The target was a protein from Bradyrhizobium cytisi that contains a succinylglutamate desuccinylase/aspartoacylase catalytic domain. Its site consisted mostly of loops and strands, with an acidic stretch near a group of aromatic and aliphatic side chains, and the binder was a nanobody. All structures and outcomes described here were predicted by computation, and none was tested experimentally.

Target sequence: MQTDPSVILPLCDVVVDLHSGGKTMQFKPFACIHKLEDRKLQARSLELLLAFGAPCSLVLEEIDNGGMLDTTVEQSGKLFLAAELGGGGSASATTVSIADRGLRNVLCHLGIVHGKSALVDGEQAVLDTSAAGAYLHSNHDGLFEMLAELGQVVRAGDPIAQVHSLTDPSQEPIIYKSNGDGVLIGRHFPGLIKQGDFLALVAAPQVKWRNEFLS

Starting nanobody: QVQLVESGGGLVQAGGSLRLSCAVSGRTSSIAAVGWFRQAPGKEREFVATIIRKDGNTLYADSVKGRFTISRDTAKNMVFLQMNSLKIEDTALYYCAVLAPSNFKGLIDPENYNYWGQGTQVTVSS

Backbone model:
């Protein structure tokens, strides 16, 4: 069950939805859009995503839940951008700064505010979750221990986390490894994990988003 | 939009077998996992088994391990639950359900699943 606080900012034909993660998850701060079928809308959403300039820029496959805000906005032909600003349901000076800069950059991009966008250092890769095994789930109950850091670039086979038995202390921990190359975007939080729980998300950069939609 | 149609339920004697089928139609990019859940009279809906679409990995409730097998036919978008050595306590309405990709959700909580079938009744008699 999601209990995250969120702020919805309607900007004419654009909606920006700011999230502060859930109690059971932590994220490298990212902004995201959906994969869309309308190519013109997709190109505009990608421009908006990169204009926001979050530390990570992510394209998610569409989730057709019916009645969700993001789906309703996009079905009306408007642009939708979401940002995940960490986890634990709280704001920090860093995540507030990311949100403030990102919203200003969006307003400048849309021509609503005069001025120049704040610079984003380095190349802005576009990540997505299309690869098999991008989402990892636990097969075990126990004490969760992270072995890699949020934002870390990982290779297939790299250790991501391990789970310690609480019922047999002589049992070696079970190591979970990345299924592919990418960036560690999300992790289980807090310290206890149950069989079936979300464990980690590794998202891969995909040049196709820039090549196909950005000129 | 994803739609789910279960079939294969019925009446069976204890120790017998049934095979449930779930036909999954619609946008396959919206499917991260397909799970089976069940609800007995007077009880809450509980997890039975799940299969992850992209890699075929499976997870089973302890109460069904060794007796039930989840499988798939990816060409036909079908998911199956083979139920062997059935017990009276397996009597329930069985549902298949779809977990969507971007929700970062666990596999065993029915509230995490986005789309549900109508259910198919399994009744195990002594």
């Amino acid at each position: 069950m999601q209990t995250d606080p969120s702020v919805i900012l309607p900007l004419c034909d654009v909606v920006v939805d700011l999230h502060s993660g859930g109690k059971t998850m932590q994220f490298k701060p990212f902004a995201c859009i959906h994969k869309l079928e309308d190519r013109k809308l997709q190109a505009r959403s990608l421009e908006l995503l990169l204009a926001f300039g979050a530390p990570c820029s992510l394209v998610l496959e569409e989730i057709d839940n019916g009645g969700m805000l993001d789906t309703t906005v996009e079905q009306s032909g408007k642009l939708f951008l979401a940002a995940e600003l960490g986890g634990g349901g709280s704001a920090s000076a860093t995540t507030v700064s990311i949100a403030d800069r990102g919203l200003r950059n969006v307003l400048c991009h849309l021509g609503i505010v005069h001025g120049k966008s704040a610079l984003v250092d380095g190349e802005q890769a576009v990540l997505d979750t299309s690869a098999a095994g991008a989402y990892l789930h636990s097969n075990h109950d126990g004490l969760f221990e992270m072995l890699a850091e949020l934002g870390q670039v990982v290779r297939a086979g790299d250790p991501i986390a391990q789970v310690h038995s609480l019922t047999d202390p002589s049992q070696e921990p079970i190591i979970y490894k990345s299924n592919g190359d990418g960036v560690l975007i999300g992790r289980h939080f807090p310290g206890l994990i149950k069989q079936g729980d979300f464990l980690a998300l590794v998202a891969a950069p995909q040049v196709k988003w820039r090549n196909e939609f950005l000129s | 939009q994803v739609q789910l149609v279960e079939s294969g339920g019925g009446l069976v004697q204890a120790g017998g077998s049934l095979r449930l089928s779930c036909a999954v139609s619609g946008r396959t990019s919206s499917i991260a996992a397909v799970g089976w859940f069940r609800q007995a009279p007077g009880k809450e809906r509980e997890f039975v088994a799940t299969i992850i679409r992209k890699d075929g990995n499976t997870l089973y409730a302890d109460s069904v391990k060794g007796r039930f097998t989840i499988s798939r036919d990816t060409a036909k978008n079908m998911v199956f639950l083979q139920m062997n050595s059935l017990k009276i306590e397996d009597t329930a309405l069985y549902y298949c359900a779809v977990l969507a990709p971007s929700n970062f959700k666990g596999l065993i909580d029915p509230e995490n699943y986005n789309y549900w079938g109508q259910g198919t009744q399994v009744t195990v008699s002594s």

Residues are numbered sequentially along each chain, not by an antibody scheme. Every substitution was made in the nanobody, and each mutant was compared with its parent, the best design up to that point.

D55→F altered a CDR2 aspartate that only grazed target G133. The model estimated that it diminished binding. The mutant could not be placed reliably on the target, so the cause was uncertain, though a large nonpolar ring may have been hard to accommodate beside the target loop.

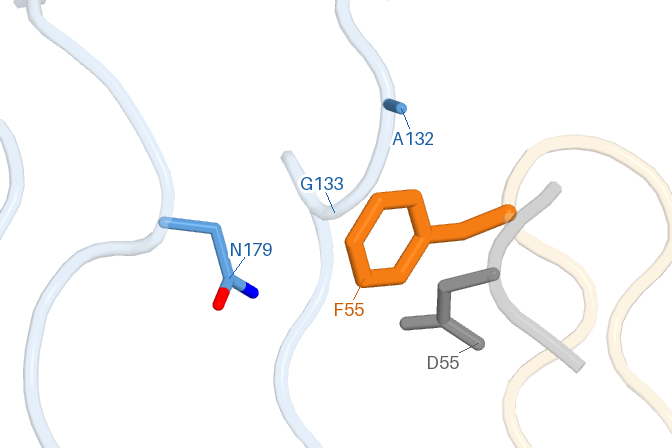
D55→F near target A132, G133 and N179, with the old side chain gray, the new one orange and target residues blue. Only one of the repeated predictions is pictured each time, with dashes for its possible hydrogen bonds; a bond that most other predictions lack is treated as absent in the text.

L107→S replaced a CDR3 leucine that lay against target H137 and shared a main-chain hydrogen bond with target G196. It merited a look because it severely impaired predicted binding. No dependable complex emerged. Serine can form the same main-chain bond, which suggested that the leucine side chain had helped hold this segment in place.

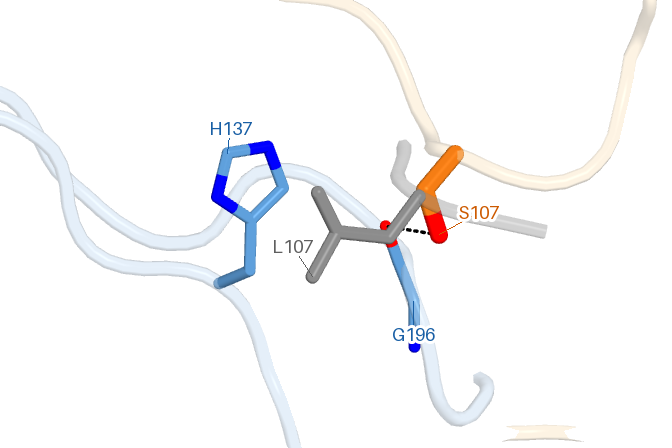
L107→S beside target H137 and G196.

L107→T put threonine in place of the same leucine, next to target H137 and G196. Much weaker binding was computed, and the binding geometry was again unresolved. Being short and polar, threonine probably could not cover the histidine ring as leucine had.

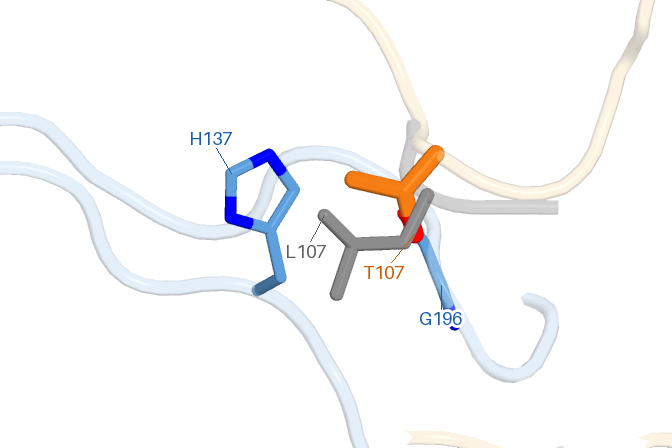
L107→T beside target H137 and G196.

L107→Y/Y115→E changed that leucine together with a CDR3 tyrosine that hydrogen-bonded to the backbone of target D64. Per the model, binding fell far below that of the parent, and no trustworthy arrangement was found. Glutamate may have been repelled by the target's acidic loop, but the effects of the two substitutions could not be separated.

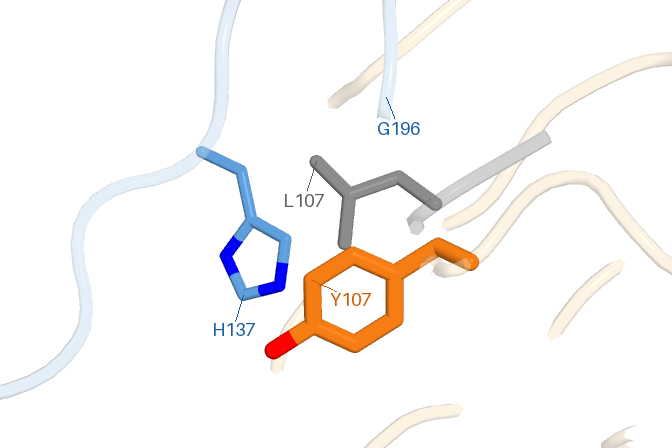
L107→Y with target H137 and G196.

L59→V/N103→V shortened a CDR2 leucine that rested on target Q195 and replaced a CDR3 asparagine with no persistent target contact. With this pair, the nanobody was expected to bind far less avidly. Its position on the target was uncertain, leaving no contacts to explain the loss. Shorter reach at 59 and altered loop shape at 103 were both possible causes.

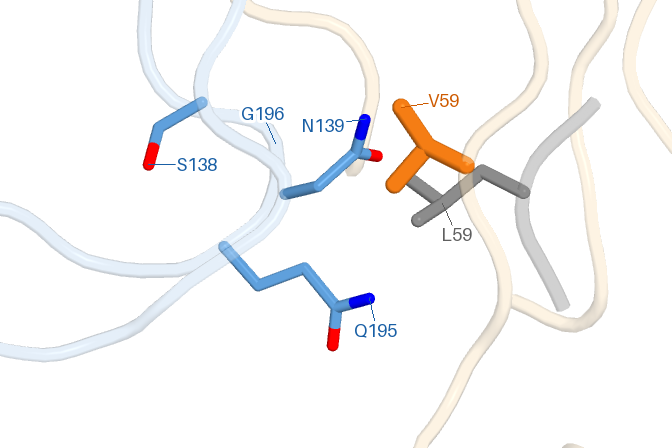
L59→V among target S138, N139, Q195 and G196.

S30→H enlarged a CDR1 serine that hydrogen-bonded to the backbone of target E62. The model estimated essentially no change in binding. Histidine leaned against E62 and made its own hydrogen bond to it, apparently an even exchange. The starting nanobody remained the parent.

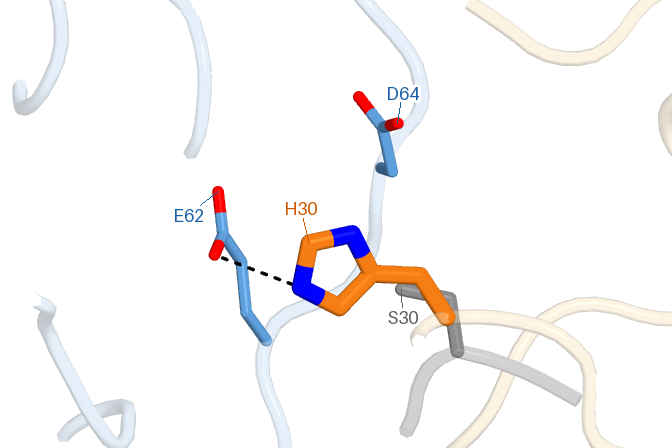
S30→H near target E62 and D64.

S102→T/N103→P changed adjacent CDR3 residues, of which the serine lay against target L60 and the asparagine had no regular partner. The pair deserved attention because it improved predicted binding. T102 made no lasting contact, whereas P103 settled against target Y135. Proline pairs well with aromatic rings and restricts the backbone, either of which could have helped, although neither substitution was tested alone. This mutant became the parent.

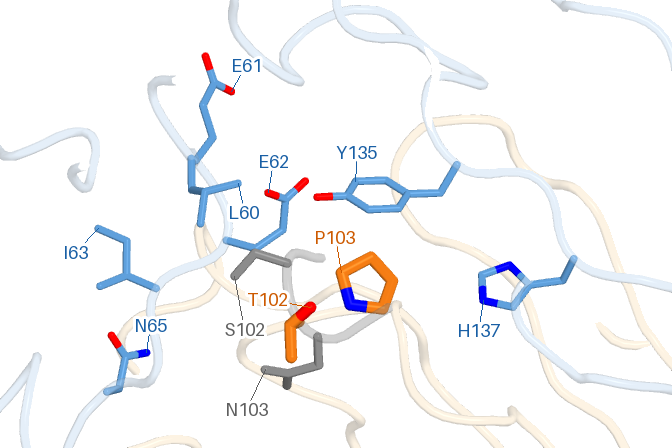
S102→T/N103→P with target L60, E62, Y135 and H137 among the surrounding residues.

P101→G/T102→N removed a proline nestled against target E62 and I63 and replaced the uncontacted threonine beside it. The computation gave tighter binding. G101 merely brushed target E62, I63 and D64, and N102 found no steady partner, so the contacts did not explain the gain. The loop may have adopted a less strained shape. Both substitutions were carried forward.

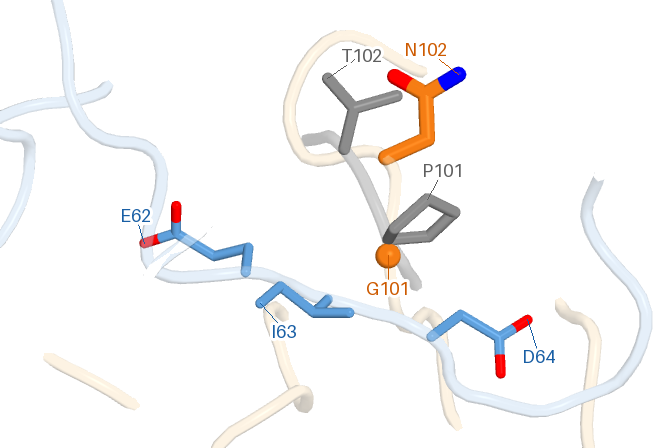
P101→G/T102→N alongside target E62, I63 and D64.

F104→I replaced a CDR3 ring seated among target M25, F27, Y135, F198 and L201. Modelled binding moved neither up nor down appreciably. Isoleucine still reached M25, Y135 and F198, while nanobody K54 gained contact with target A132 and nanobody N102 hydrogen-bonded to Y135. These additions may have offset the smaller hydrophobic surface. The parent was retained.

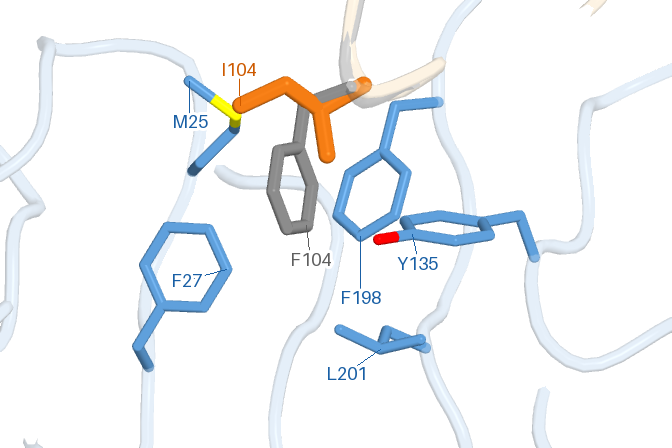
F104→I among target M25, F27, Y135, F198 and L201.

F104→A cut the same ring, in the same hydrophobic patch, back to a methyl group. The mutant was expected to bind about as avidly as before and was not adopted. Alanine touched target Y135 and F198, and the backbone of nanobody K105 gained a hydrogen bond to target H137. The phenylalanine thus seemed less important than its extensive contacts implied.

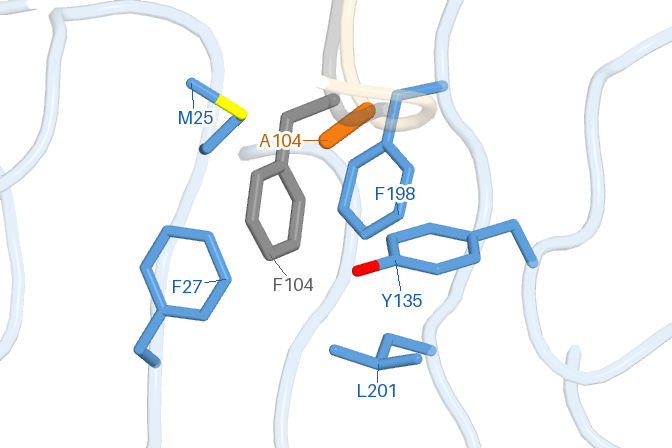
F104→A among target M25, F27, Y135, F198 and L201.

G106→Y added a large side chain where CDR3 skimmed target G196 and D197. The model estimated that it sharply diminished binding, and no reliable placement remained. There may have been too little room for the ring, or the loop may have needed backbone angles that favor glycine.

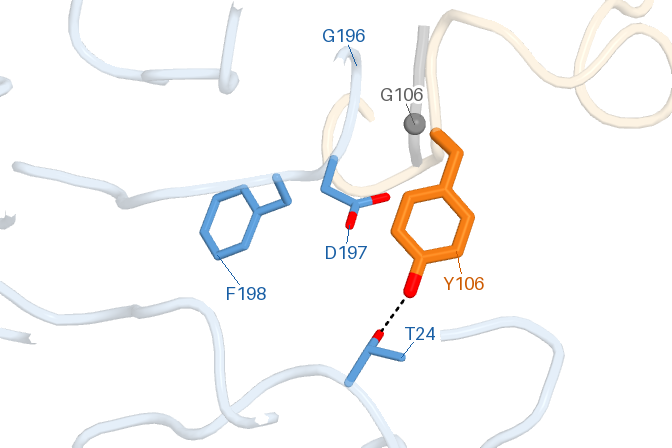
G106→Y near target T24, G196, D197 and F198.

A32→Y enlarged a CDR1 alanine that had no consistent contact with the target. It was of interest because it improved predicted binding. The tyrosine lay against target Y135 and H137 and hydrogen-bonded to the histidine. Nanobody K54 meanwhile gained contact with target A132 and lost a hydrogen bond to the backbone of target T129. Tyrosine probably bridged a gap that alanine could not, offering both an aromatic face and a polar group to a surface of mixed character. This mutant became the parent.

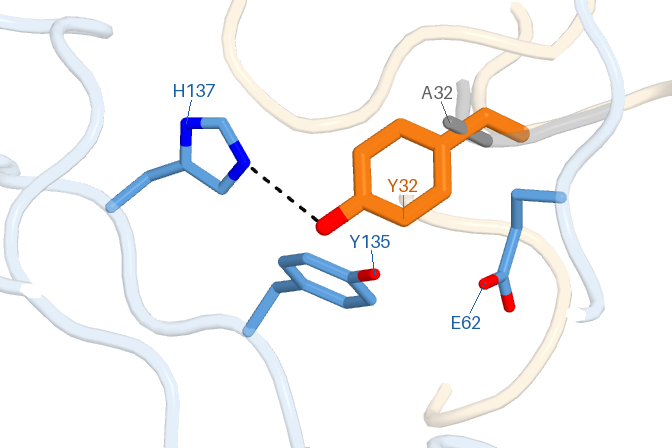
A32→Y with target E62, Y135 and H137.

R27→L/L107→F replaced a CDR1 arginine that lightly touched target N65 and Q75, along with the leucine resting on target H137 and G196. Weaker binding was computed. L27 had no stable contact, while F107 preserved the leucine's contacts, including the main-chain bond. Nanobody K54 regained its bond to target T129, and nanobody L59 met target N139. The contacts gave no clear cause, though lost positive charge near an acidic surface or a poorer fit at 107 could have contributed.

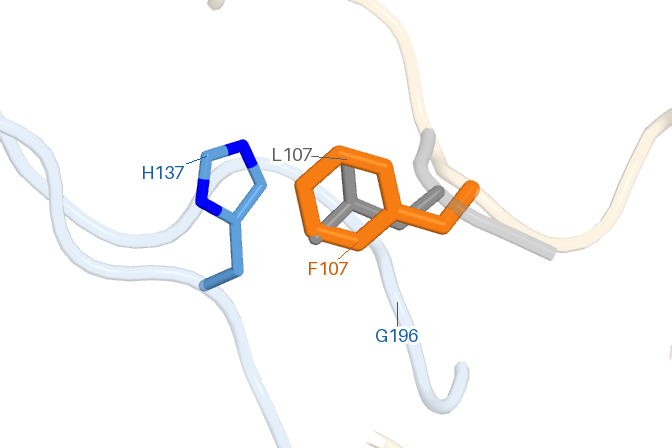
L107→F beside target H137 and G196.

Y32→N/L59→Y exchanged the tyrosine lying on target Y135 and H137 and a leucine that now only grazed target S138, N139, Q195 and G196. Per the model, binding moved downward from the parent. N32 just reached target E62, while Y59 lay against target H137 and N139. Nanobody K54 bonded to the backbone of target T129 instead of S130 and lost its packing against A132. The new ring at 59 plausibly failed to repay the loss at 32, although neither change was isolated.

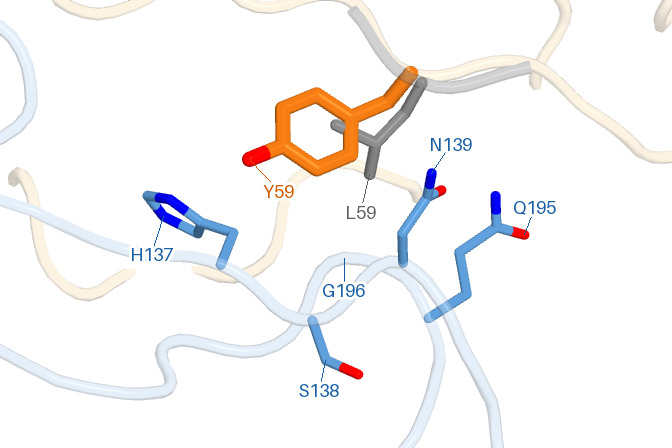
L59→Y among target H137, S138, N139, Q195 and G196.

S30→R/I108→K placed positive charges at a serine that now brushed target I63 and a CDR3 isoleucine that rested on target Q195. The nanobody was expected to bind much as before. R30 hydrogen-bonded to the I63 backbone and lay along target D64, and K108 both touched and hydrogen-bonded to Q195. Nanobody K54 and G101 also gained bonds to the backbones of target T129 and D64, respectively. The cost of stripping water from these polar groups may have cancelled their benefit, and the parent was kept.

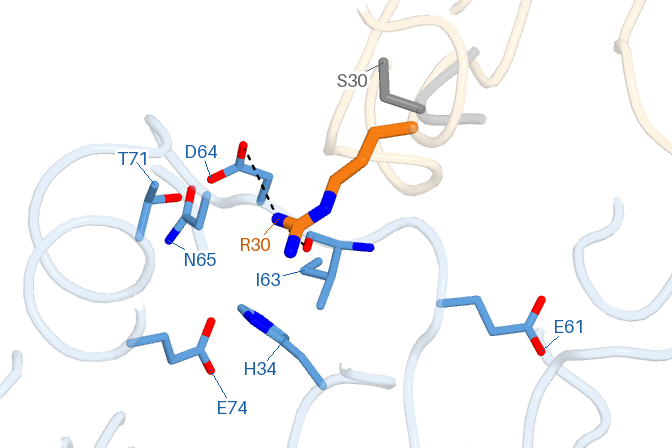
S30→R with nearby target residues including E61, I63, D64, N65 and E74.

G106→S/L107→Y changed the glycine that skimmed target G196 and D197 and the leucine seated on target H137 and G196. The model estimated that the pair diminished binding. S106 made only glancing contacts, and Y107 kept the H137 contact and the main-chain bond to G196. Nanobody K54 and L59 gained contacts with target T129 and N139, respectively, but nanobody Y32 left target Y135 and H137 for E62. Added bulk in CDR3 may therefore have displaced the CDR1 tyrosine.

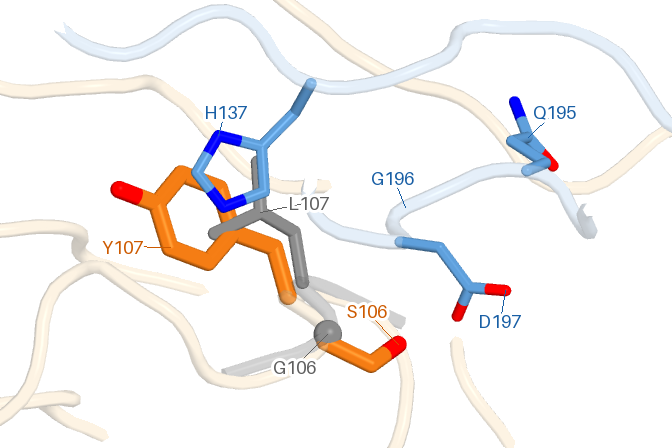
G106→S/L107→Y near target H137, Q195, G196 and D197.

The best design overall was the parent obtained with A32→Y. It differed from the start by A32→Y/P101→G/S102→N/N103→P and was predicted to bind far better, through a confidently modelled interface.

Final nanobody: QVQLVESGGGLVQAGGSLRLSCAVSGRTSSIYAVGWFRQAPGKEREFVATIIRKDGNTLYADSVKGRFTISRDTAKNMVFLQMNSLKIEDTALYYCAVLAGNPFKGLIDPENYNYWGQGTQVTVSS

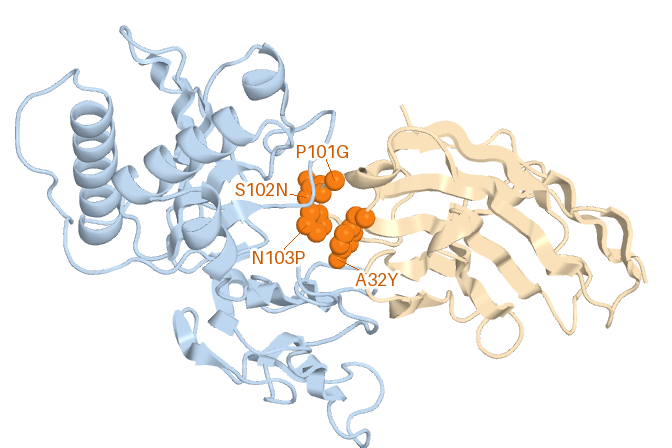
The final complex, with the target pale blue, the nanobody pale orange and the side chains that differ from the start as orange spheres.

The predictions favored a binder that covered target Y135 and H137 from both CDR1 and CDR3. This meant tyrosine at nanobody position 32 for ring contact and a hydrogen bond, proline at 103 in the company of G101 and N102, and leucine at 107, lying on H137 with its backbone bonded to target G196. Around this center, nanobody K54 formed salt bridges with target E61 and E62, nanobody D55 lay against target A132 and G133, and nanobody I108 and the Y60 backbone engaged target Q195. Nanobody position 104 accepted large or small nonpolar side chains, and extra polar contacts from 30 and 108 brought no predicted gain.

The predictions argued against short polar residues at 107, tyrosine in place of G106 and phenylalanine at 55. Aromatic rings at 107 and replacements of R27, L59 or Y115 also fared worse, although these appeared only in double mutants and their individual costs remained uncertain.